The target was the transcription elongation factor GreA from Alphaproteobacteria.

Target sequence: MIVSGSIPMTERGLRQLQDELKNLTFVERPQVIAEIAKARSYGDLSENAEYAAAKERQNLVERRIRYIEERISRAQVVDLRMLSGNKVFFGAHVLLEEGEGEREVEYQIVGADEANIQEGRLSIEAPLAKALIGKEVGDFITLTIAQKKKEFLIKSVKYISDVDSCVNPSL

Starting minibinder sequence: SRRRRREFEEMFEEALELLALFYGDVIDDELFELVRRRMAELFEAGRASREEIAEAANEAMRRYRRARE

All structures and outcomes were computed, with each effect drawn from a comparison of predicted interfaces, and none was measured.

Applied to the starting binder in the first trial, A20E+R66M was predicted to be detrimental to binding. In helix 1, the new glutamate packed on target I145 and hydrogen-bonded to the backbone of target A146. In helix 3, however, methionine gave up R66's salt bridge to target E20, and binder E69 lost its bridge to target R64. Those losses may have outweighed the gains, and the starting sequence remained the working design.

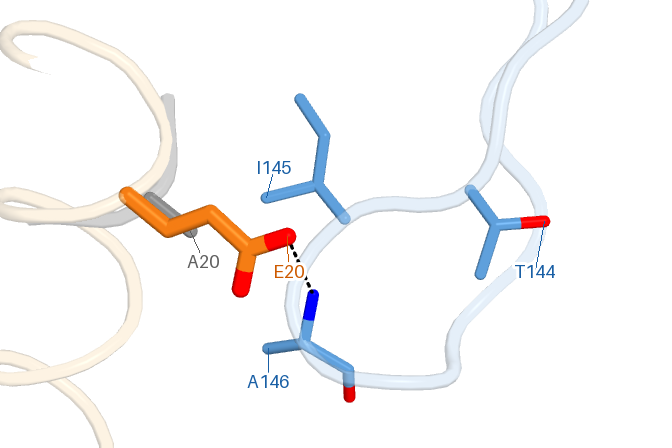
A20E near target T144, I145 and A146, with the old side chain gray, the new one orange and target residues blue. Throughout, dashed lines are the polar contacts of just the one model drawn; a bond that most other predictions lack is treated as absent in the text.

In silico, E17D+F22S lowered affinity sharply, and the variant could not be placed reliably on the target. Both positions lay in helix 1, where E17 had paired with target K148 and K150, and F22 had packed against target Y107, I117 and G120 to L122. Aspartate's shorter reach, serine's lack of hydrophobic bulk or both could have been responsible.

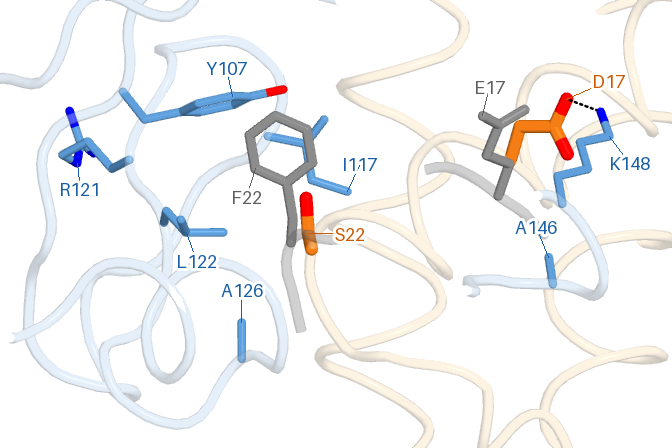
F22S and E17D with target Y107, I117, R121, L122, A126, A146 and K148.

As a variant of the working design, L19F was a much weaker predicted binder. The helix 1 leucine had only grazed target I117, and phenylalanine found no consistent partner. Binder F22, Y23 and N58 lost hydrogen bonds to target S123, A115 and Q118, respectively, suggesting that the ring disturbed how the binder sat.

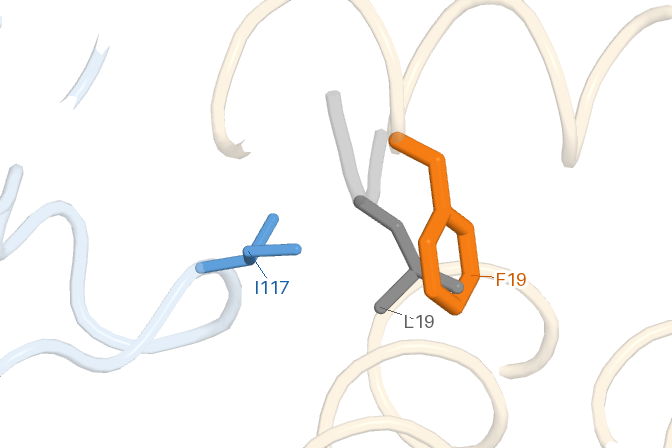
L19F beside target I117.

With E55Y, modelled binding went down. Tyrosine lay against target Q118 just as the helix 3 glutamate had, but binder N58 lost its hydrogen bond to that glutamine. The ring may have interfered with the polar contact while adding no new partner.

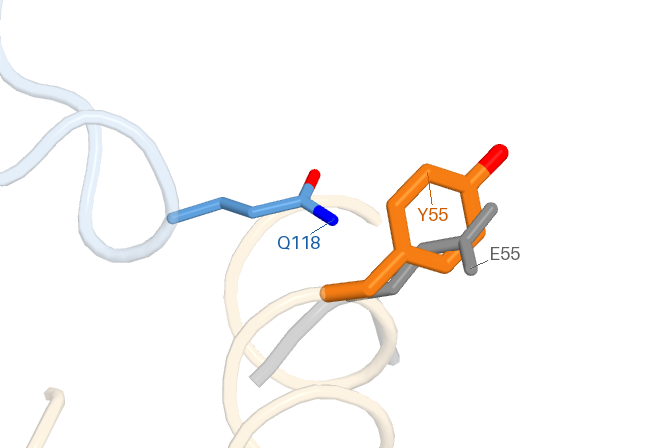
E55Y beside target Q118.

The helix 3 replacement R65K was predicted to harm binding. Both side chains only brushed target A112, so local contacts did not explain the result. Elsewhere the binder gained contacts with target A146 but lost the same hydrogen bonds as with L19F, perhaps reflecting a shifted pose.

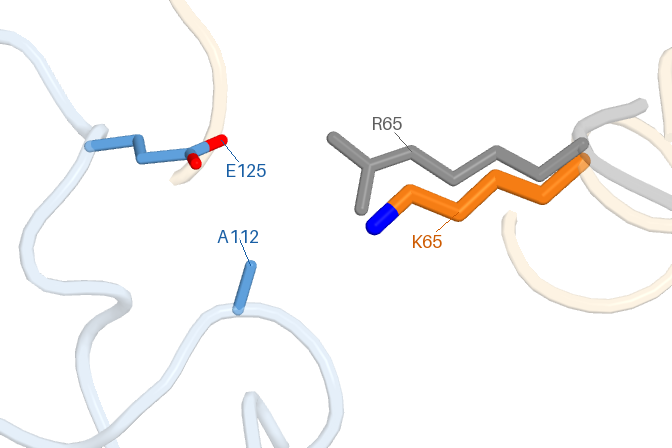
R65K with target A112 and E125.

R66H greatly reduced computed affinity. Histidine still packed on target R64 but, being shorter and mostly uncharged, made no salt bridge to target E20. Binder N58 also lost its hydrogen bond to target Q118. Removing the like charge beside target R64 apparently did not compensate.

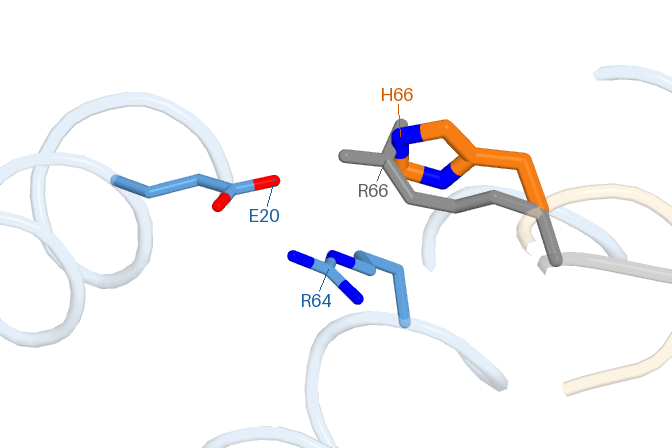
R66H with target E20 and R64.

The A40G+R66M variant was a weaker binder in the model. Position 40, in helix 2, had no lasting target contact before or after, though glycine can destabilize a helix. Methionine again forfeited the bridge to target E20 and merely skimmed target L60. Neither replacement was tested alone, but the repeated setback hinted that position 66 suited arginine.

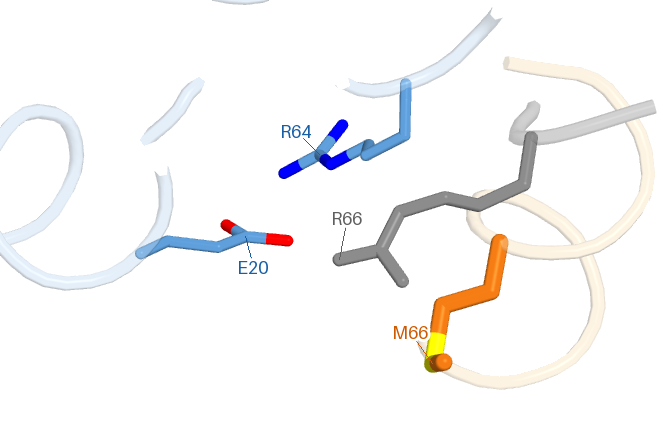
R66M with target E20 and R64.

On making A57F, predicted binding fell steeply and no dependable pose emerged. The helix 3 alanine had sat just within reach of target I117. There was probably too little room there for an aromatic ring.

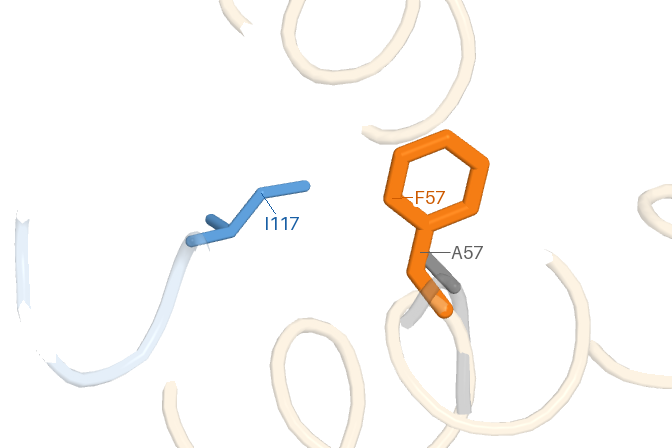
A57F beside target I117.

Applied to the working design, F22V+N58D was predicted to benefit binding. Valine let go of target G120 to L122 but kept the packing on target Y107 and I117 and the backbone hydrogen bond with target S123. In helix 3, aspartate retained asparagine's hydrogen bonds to target N116 and the I117 backbone, and now bonded to the Q118 backbone in place of its side chain. Binder L19 also settled onto target I117.

A carboxylate is well suited to accepting bonds from backbone NH groups, and a smaller hydrophobic residue may have allowed a closer fit. The credit could not be divided, and both replacements entered the working design.

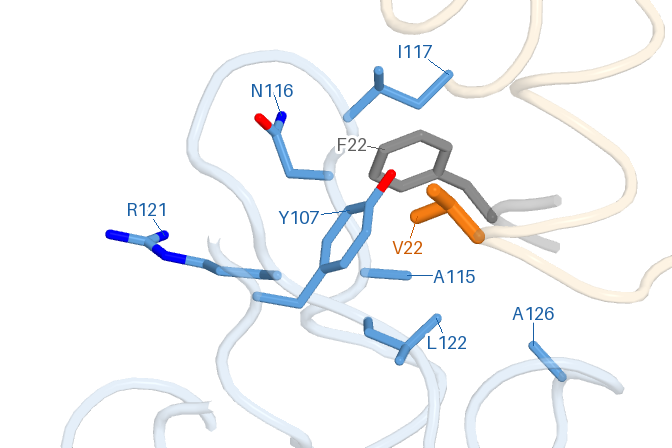
F22V with target Y107, A115, N116, I117, R121, L122 and A126.

In silico, E55K raised affinity and was carried forward. Lysine packed on target Q118 as glutamate had, while binder E69 gained packing on target R64 and binder R66 lost a recently formed bridge to target E28. These contacts did not clearly explain the gain. Lysine's flexible chain may have fitted where tyrosine had not, with a charge that complemented binder D58 one turn away.

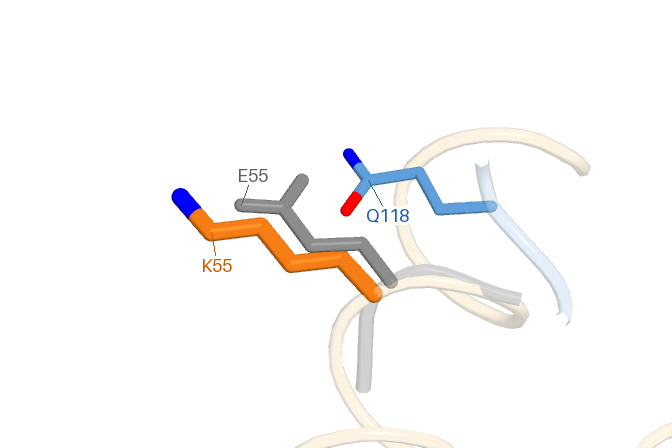
E55K beside target Q118.

Against this new working design, R50D+R65W, both in helix 3, gave a weaker predicted binder. Aspartate removed a like charge near target R103 but scarcely touched that residue. Tryptophan lacked R65's hydrogen bond to the backbone of target A112, a contact present in the updated design. Binder D58 also lost its bond to target N116, so any relief of repulsion seemed insufficient.

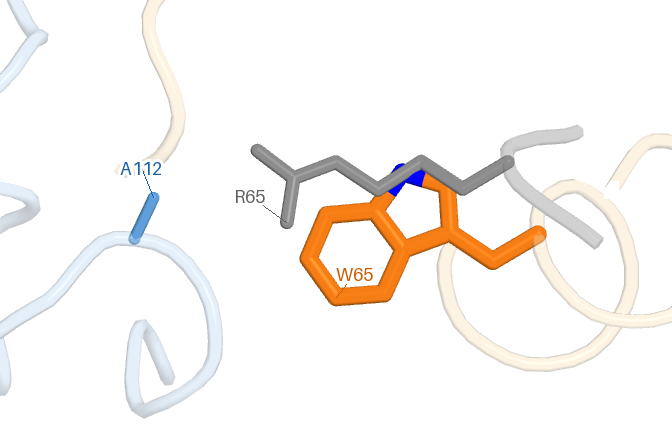
R65W beside target A112.

With E69S, modelled binding stayed about the same, and the replacement was not kept. Serine, at the binder's nonhelical end, still packed on target R64 and Y67 without the salt bridge to R64. Binder R66 switched from target E20 to E28. The terminal salt bridge therefore appeared dispensable.

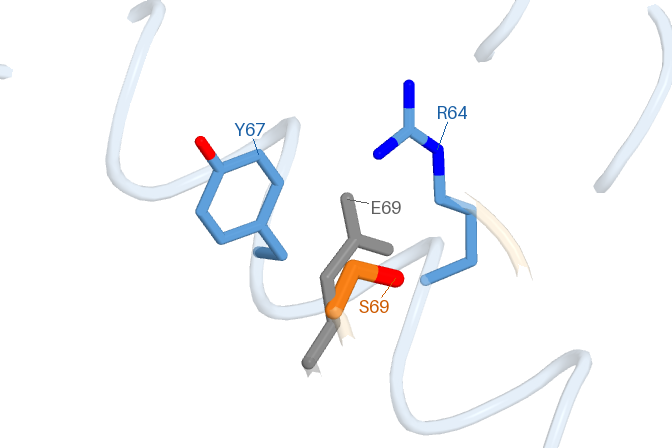
E69S with target R64 and Y67.

R65Y was predicted to be highly detrimental to binding. Tyrosine lost the hydrogen bond to target A112 and found no steady substitute. Binder Y23, A54 and D58 also lost contacts with target A115, I117 and N116, respectively. Arginine's long reach and multiple hydrogen-bond donors may have helped hold this region in place.

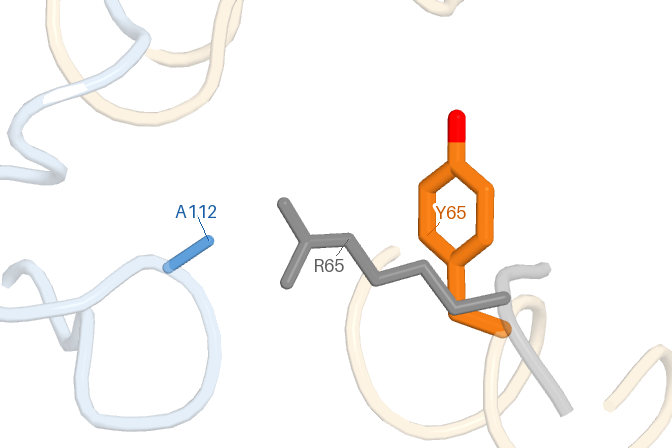
R65Y beside target A112.

E17Q+A20I lowered affinity in the calculation. Glutamine packed on target I145 and K150 but could not reproduce glutamate's salt bridges to target K148 and K150. Isoleucine touched target I145, as alanine already did. The missing charge was the likelier cause, although the trial did not separate the replacements.

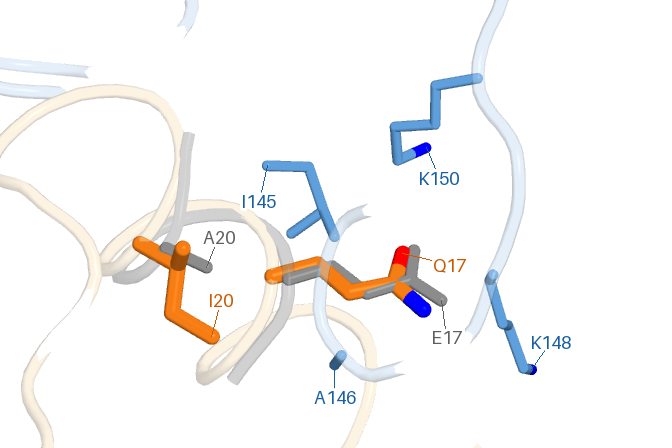
E17Q and A20I with target I145, A146, K148 and K150.

As a variant of the working design, D58R was a far weaker predicted binder, with no trustworthy pose. Aspartate had hydrogen-bonded to target N116 and the backbone of target I117 and Q118. A long, positive hydrogen-bond donor was presumably a poor match for a site that had held a compact acceptor.

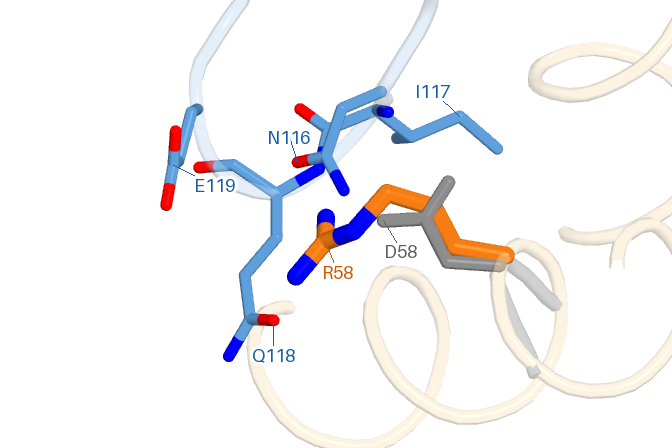
D58R laid onto the working design's pose, with target N116, I117, Q118 and E119.

When L21F+E69D was made, predicted binding declined. In helix 1, phenylalanine kept leucine's contact with target I145 but left target L128 for K150 and F152. Aspartate packed on target Y67 and no longer engaged target R64. Since E69S had tolerated losing that salt bridge, the altered hydrophobic fit at position 21 seemed the more plausible cause.

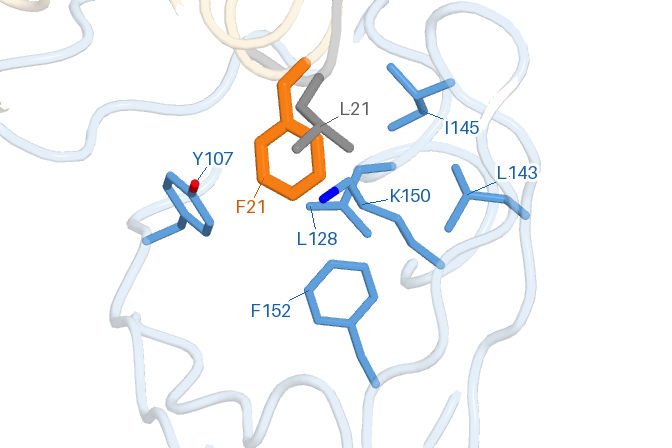
L21F with target Y107, L128, L143, I145, K150 and F152.

D58Q+R65K was predicted to impair binding severely. Of aspartate's hydrogen bonds, glutamine kept only the one to the target I117 backbone, and lysine lost the bond to target A112. Binder L21, V22 and A54 also came away from target L128, Y107 and I117, respectively. R65K had already fared poorly alone, so glutamine's share was uncertain.

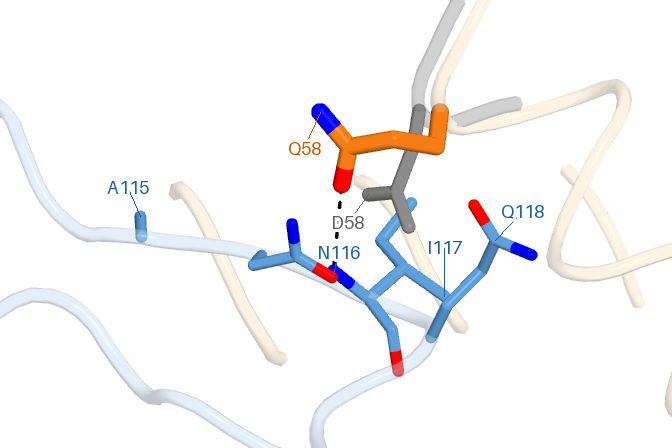
D58Q with target A115, N116, I117 and Q118.

In silico, E13R+R50K left affinity essentially unchanged, and the pair was not adopted. In helix 1, arginine turned a salt bridge with target K148 into a meeting of like charges, while lysine at position 50 drew away from target R103. Either both positions mattered little or their effects cancelled.

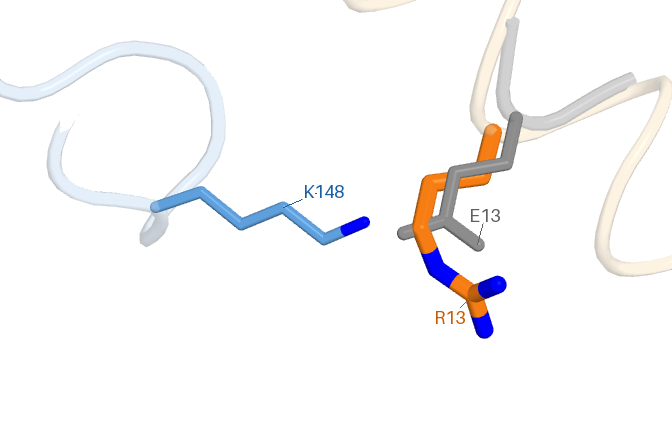
E13R beside target K148.

The D58E+R66K variant was a much weaker binder by prediction. Glutamate kept the hydrogen bonds to target N116 and the I117 backbone, but lost the Q118 backbone bond and the packing on I117. Lysine formed no bridge to target E20, and binder A20, A54 and R65 lost contacts too. Both charges were preserved, so side-chain length and shape probably mattered at one or both positions.

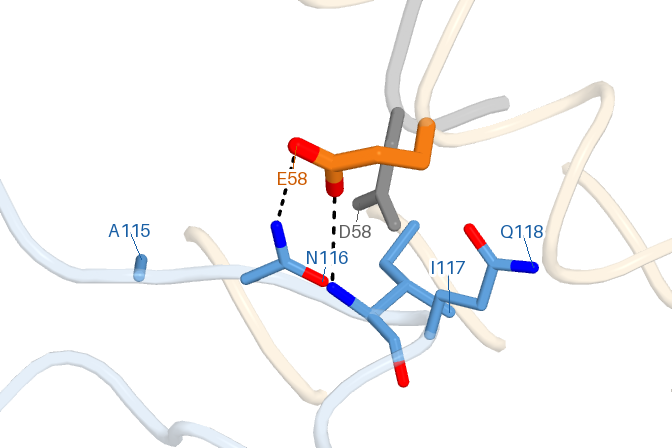
D58E with target A115, N116, I117 and Q118.

The best design overall carried F22V+E55K+N58D and was predicted, with a confident interface, to bind far better than the starting sequence.

Final sequence: SRRRRREFEEMFEEALELLALVYGDVIDDELFELVRRRMAELFEAGRASREEIAKAADEAMRRYRRARE

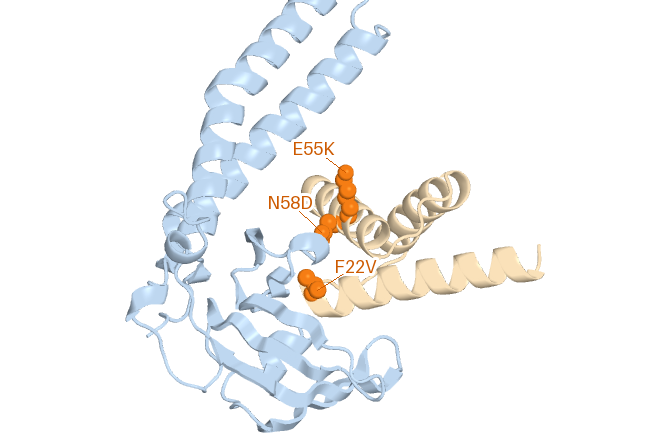
The final complex, with the target pale blue, the binder pale orange and side chains that differ from the start as orange spheres.

Taken together, the predictions favored a close hydrophobic fit around target I117, supplied by binder L18, L19, V22, Y23 and A54, with binder L21 resting on target L128 and I145. Valine sufficed at binder position 22 alongside D58, whose short acidic side chain suited target N116 and the backbone of I117 and Q118. Around this core, they favored glutamate at binder position 17 facing target K148 and K150, lysine at 55 against target Q118, and arginines at 65 and 66 reaching the target A112 backbone and target E20.

Binder positions 13, 50 and 69 appeared more tolerant, though not of every combination. The predictions argued against aromatic rings at binder positions 19, 55, 57 and 65, and probably 21. They also disfavored, often on the evidence of paired replacements, longer side chains at 58, serine at 22, shortening or neutralizing E17, and exchanging R65 or R66 even for lysine.